Nanobody design against a NUDIX hydrolase

Target NUDIX hydrolase: MARYPQILSVHLFLLRDDEILLQLRKNTGYRDGCWSVIAGHVEAKESATNAMMREAKEESGILLDSKDLVLVHVMHRFENQERVDFFFKANKWKGEPVIMEPNKAGALEWVRLSELPYNVVPYVKQAIELGLKKGQIYSEYGWT

Starting nanobody (numbered sequentially along the chain): EVQLVESGGGLVQAGGSLRLSCVASGITVRGASLAWYRQPPGNERDWVATILPRQIVYADSVKGRFTVSRDNAKNTLYLQMNSLEPEDTATYYCWDLRRGIWGQGTLVTVSS

Modelled complex:
Amino acid sequence: MARYPQILSVHLFLLRDDEILLQLRKNTGYRDGCWSVIAGHVEAKESATNAMMREAKEESGILLDSKDLVLVHVMHRFENQERVDFFFKANKWKGEPVIMEPNKAGALEWVRLSELPYNVVPYVKQAIELGLKKGQIYSEYGWT
Amino acid sequence: EVQLVESGGGLVQAGGSLRLSCVASGITVRGASLAWYRQPPGNERDWVATILPRQIVYADSVKGRFTVSRDNAKNTLYLQMNSLEPEDTATYYCWDLRRGIWGQGTLVTVSS
């Protein structure tokens, strides 16, 4: 019997001192002109940790080690589809982040966590505030 | 208190040009992160361009036709719109990304 599927996605809070790396969305059809983070879907036969390492390399060219990824938040989200979002943090990596997918991302910016721009994608902002800043393990978004 | 006031909208024929202005008060345009958005009649607001301290990012639909610039002496952000097409018809808004403050908007109508 088939179960109702959930879209699994991974999100990276890349941290340097008191700053987080934000990525300006463009040409995606979703919240273009807003700030998000390095993120992507988990693919078939791929763990969330491996997806996070792959997406970081594909989108920014950095190399993460799985031992340096810390899961800080999980979100059950409804935005047109049902989704489970994993949010990892890392403060160690190799390489300098650069835009590797320029048709989907317009800029990378280091931004102080105390001074997030207003136009951070709302579910990402919730995960930063509740998960990264307040240490909550779980939240929901978009269900009512 | 931060305020943004757009002006320069009007009626223009297809292929024409307009320059929109966004005069800021309560913030300094130098080094600020600001954006242009537009709302076509009967539609949601669409992102047009973002100006950051060190770069400008455009939506693909306007790239090559529209240019954003600052005039720090006048504390003003500009949107130069060239090669206008009827689908560029919209109310254009200036937006402060950090504070979430919108201007009142200025209407641009492009006739065929």

All structures and binding outcomes below were predicted by computer, and none was measured.

The first mutant, T50L/Q55T, was expected to be a much weaker binder than the starting design, which remained the baseline. In CDR2, T50 had grazed target L24 and G33, and Q55 had grazed target G106, A107 and E109. The mutant could not be placed reliably, and those light contacts did not explain so large a loss.

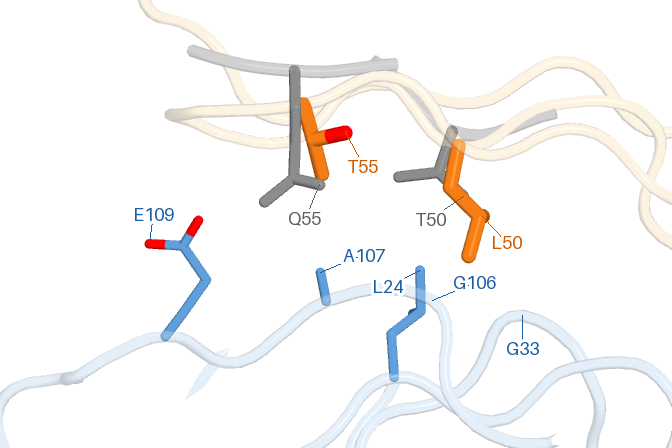
T50L/Q55T laid onto the earlier pose, with old side chains gray, new ones orange and target L24, G33, G106, A107 and E109 blue. Only one of the repeated predictions is pictured each time, with dashes for its possible hydrogen bonds; the text follows the consensus of the predictions, so the two can differ.

L52E was predicted to diminish binding sharply. L52, in CDR2, had rested against target W35 and E109, whereas the mutant had no dependable binding mode. Glutamate probably took a hydrophobic partner away from the tryptophan while bringing two negative charges together.

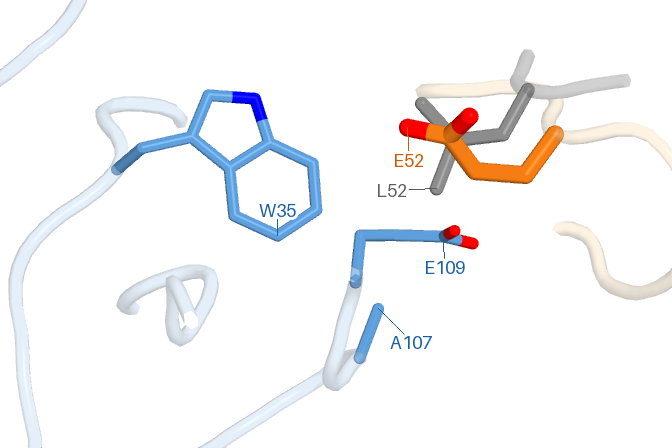
L52E with target W35, A107 and E109.

With L97H/R99K in CDR3, predicted affinity was higher, and this became the baseline. H97 kept the leucine's backbone hydrogen bond to target Y118 but leaned on target P117 instead of N119. R99 had only brushed target Y118, and K99 made no lasting contact. The binder's T50 also settled against target L24. A ring beside proline may have helped, though the changes were not separated.

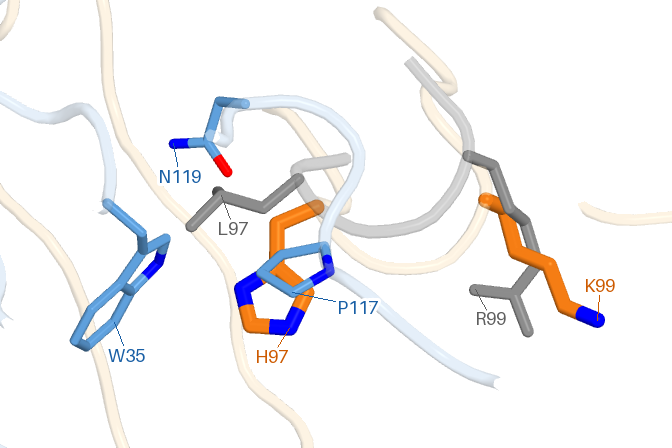
L97H/R99K with target W35, P117 and N119.

V57A/G100I had far lower predicted affinity, and its position on the target was uncertain. V57, in CDR2, had lain against target L24 and G106, while G100, in CDR3, had skimmed target Y118. Alanine may have left a hydrophobic gap, and isoleucine may have restricted the loop.

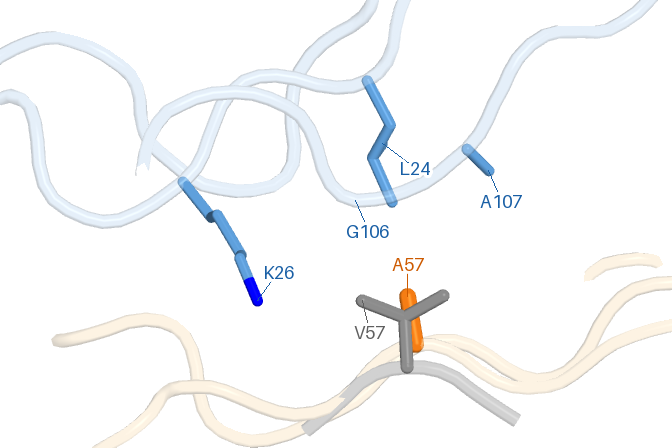
V57A with target L24, K26, G106 and A107.

T50L/R98A was expected to bind much more weakly, and no trustworthy complex emerged. It replaced the threonine touching target L24 and removed the salt bridge from R98, in CDR3, to target E115. Either could have mattered, although T50L had now appeared in both this and the first mutant, hinting at limited room there.

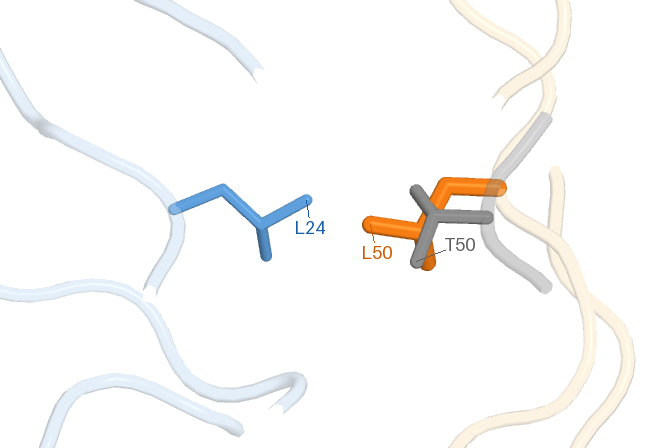
T50L with target L24.

G100I alone lowered predicted affinity, even though isoleucine made fuller contact with target Y118 than glycine had. The loop may have needed glycine's backbone freedom. The loss was smaller than with V57A/G100I, so V57A had added a cost of its own.

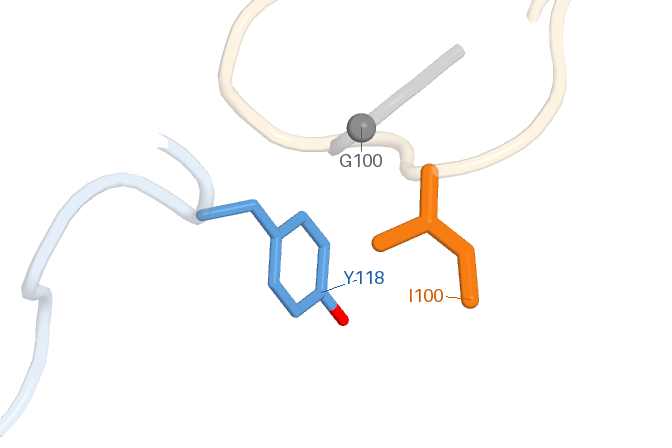
G100I with target Y118.

The CDR2 mutant V57I/Y58W was predicted to be a weaker binder. I57 kept the contacts with target L24 and G106 and reached A107 too, while W58, like the tyrosine, only grazed target K26. The added bulk brought no benefit, but the loss could not be assigned to either change.

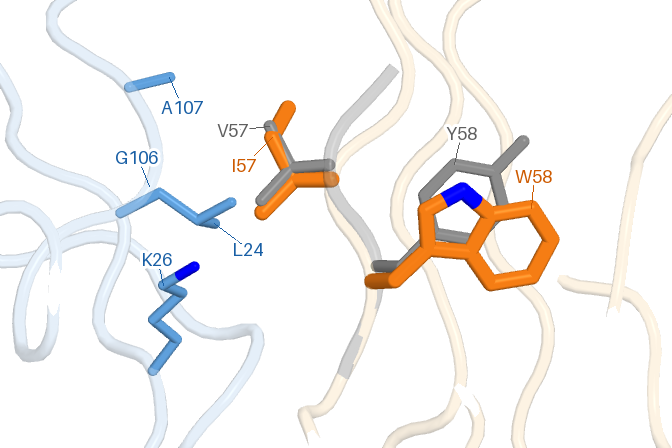
V57I/Y58W with target L24, K26, G106 and A107.

R98Y was predicted to boost binding and was carried forward. The salt bridge to target E115 gave way to a tyrosine lying against target L116 and P117, and the binder's H97 gained contact with target W35. Covering this nonpolar patch was apparently worth more than the ion pair, which probably competed with water.

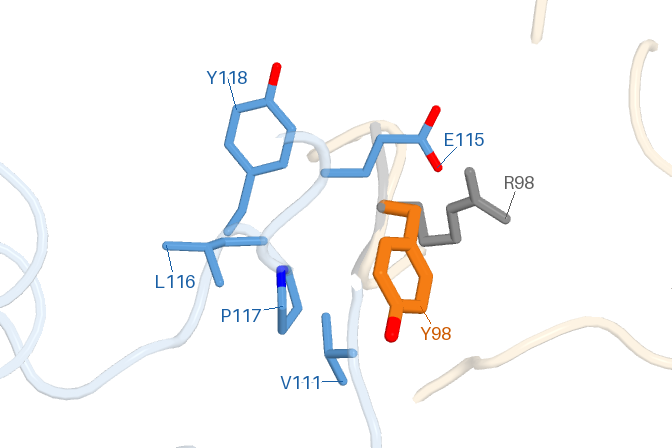
R98Y with target V111, E115, L116, P117 and Y118.

Predicted affinity fell steeply with Y98H. Histidine lost the hold on target L116 and P117 and only brushed Y118. A hydrogen bond that the binder's H97 made to target W35 in the baseline also disappeared. The smaller, more polar ring seemed unable to cover the patch.

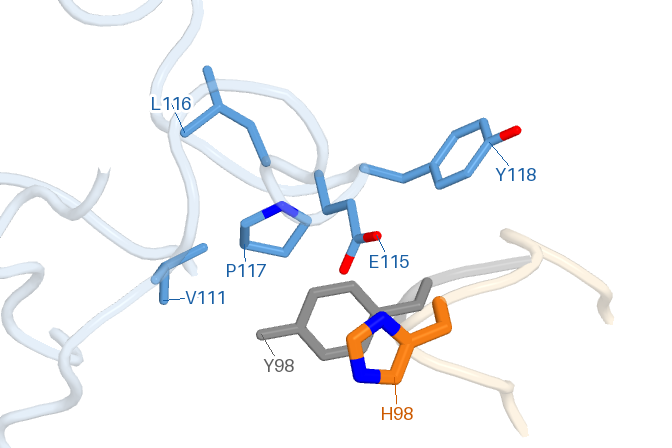
Y98H with target V111, E115, L116, P117 and Y118.

H97L/Y98S was expected to be a far weaker binder. L97 retained the backbone bond to target Y118 and returned to target N119, giving up both the hydrogen bond and the packing with target W35. S98 left target L116 and P117 for a faint contact with Y118. Losing both rings probably stripped CDR3 of much of its grip.

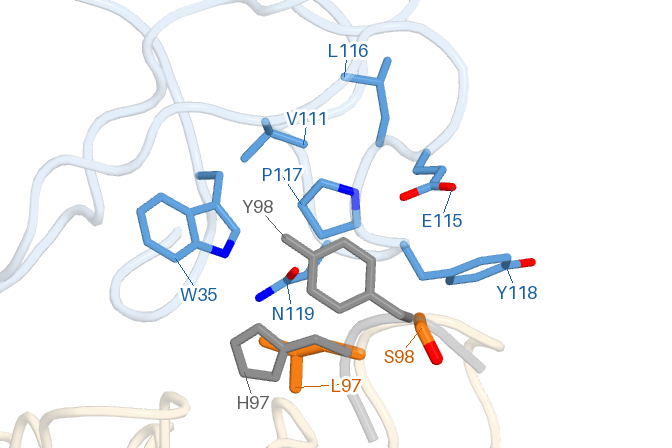
H97L/Y98S with target W35, V111, E115, L116, P117, Y118 and N119.

For Y98S/K99R, predicted affinity was much lower. Serine again fell short of target L116 and P117, while arginine, like the lysine before it, stayed at the fringe of target Y118. The missing tyrosine was the likelier cause, since this time the binder had kept H97.

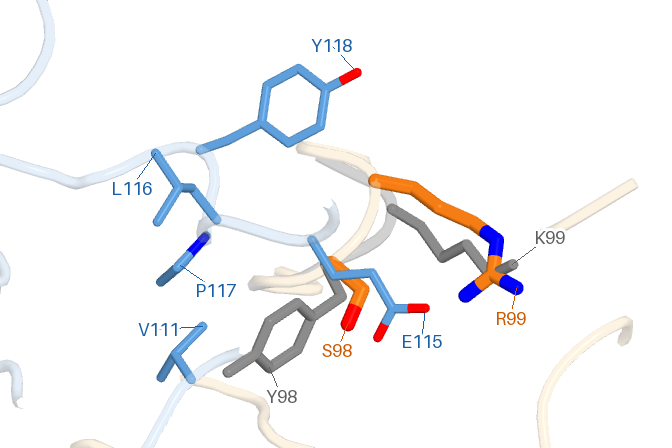
Y98S/K99R with target V111, E115, L116, P117 and Y118.

V57F/H97Y was predicted to diminish binding greatly. V57 had fitted against target L24 and G106, and H97 had engaged target W35 and the Y118 backbone. Either larger side chain might have crowded its site, but without a reliable model of the complex the cause stayed open.

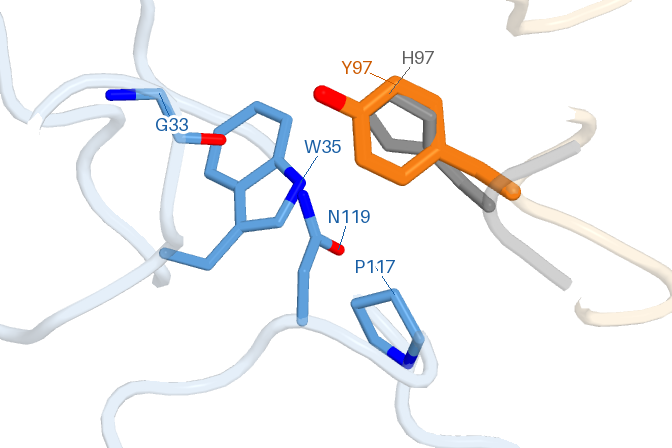
H97Y laid onto the earlier pose, with target G33, W35, P117 and N119.

V57A/K99R gave a large drop in predicted affinity. A57 still met target G106 but no longer reached L24, and R99 lost the lysine's light touch on target Y118. A new contact between the binder's Q55 and target A107 did not compensate. As with V57A/G100I, this suggested that alanine was too small for the site.

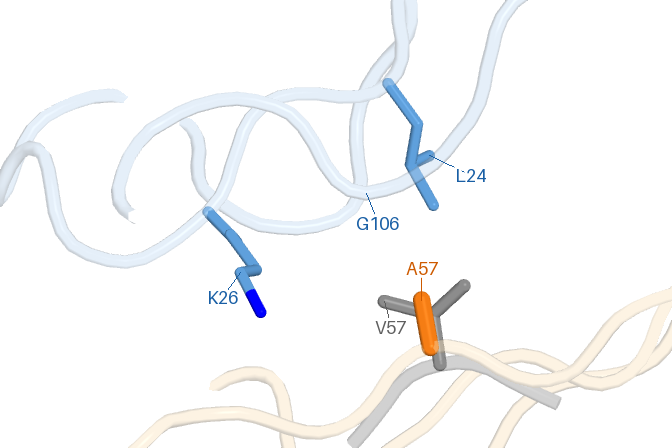
V57A with target L24, K26 and G106.

Q55L/Y98K was expected to bind far more weakly. L55 sat against target A107 more firmly than glutamine had, but K98 abandoned target L116 and P117 and merely skimmed E115 and Y118. Lysine did not recover the salt bridge arginine had made, and the missing ring probably outweighed any gain in CDR2.

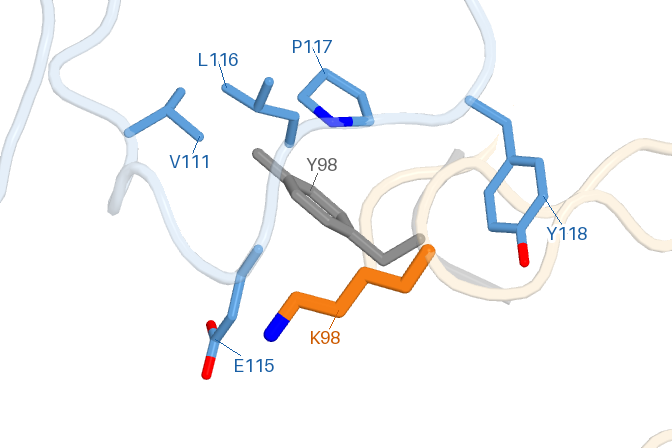
Y98K with target V111, E115, L116, P117 and Y118.

Q55S/H97F raised predicted affinity and became the baseline. S55 had no persistent contact, where glutamine had grazed target G106, A107 and E109. F97 gave up the hydrogen bond to target W35 but nestled against W35, P117 and N119, keeping the backbone bond to Y118. Broader nonpolar coverage plausibly explained the gain, although a contribution from Q55S could not be excluded.

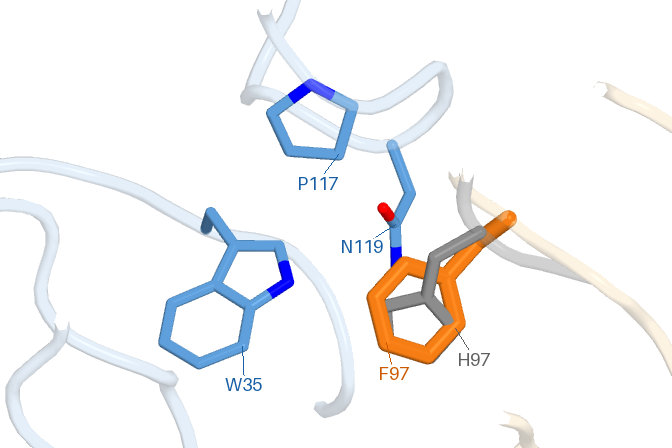
H97F with target W35, P117 and N119.

The best design overall was Q55S/L97F/R98Y/R99K, with a confidently modelled interface and much higher predicted affinity than the start: EVQLVESGGGLVQAGGSLRLSCVASGITVRGASLAWYRQPPGNERDWVATILPRSIVYADSVKGRFTVSRDNAKNTLYLQMNSLEPEDTATYYCWDFYKGIWGQGTLVTVSS

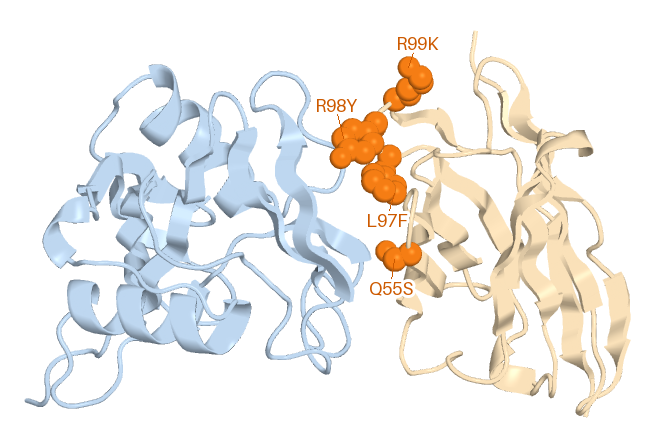
The final complex, with the target pale blue, the binder pale orange and side chains that differ from the start as orange spheres.

Against this target, the predictions favored neighboring aromatic rings in CDR3. Phenylalanine at binder position 97 covered target W35, P117 and N119 while its backbone bonded to Y118. Tyrosine at 98 lay against target P117, and also L116 in earlier baselines. It outperformed arginine and histidine in direct comparisons, and every mutant with serine, lysine or alanine there fared poorly. Glycine was preferred to isoleucine at 100.

In CDR2, the predictions favored modest, uncharged side chains: leucine at 52 against target W35 and E109, valine at 57 against target L24 and G106, and threonine at 50 beside target L24. Glutamate at 52 and alanine at 57 were the clearest things to avoid. Larger residues at 50 and 57 also accompanied losses, though always alongside another change. Binder positions 55 and 99 made little contact, and their preferences remained unresolved.

The rest of the modelled interface was never varied. Framework W47 lay against target K26, D32 and G33, framework D60 hydrogen-bonded to target N27, and W95 in CDR3 met target Y118 and N119. Framework K63 stayed close to the like charge of target K26, a possible repulsion that went untested.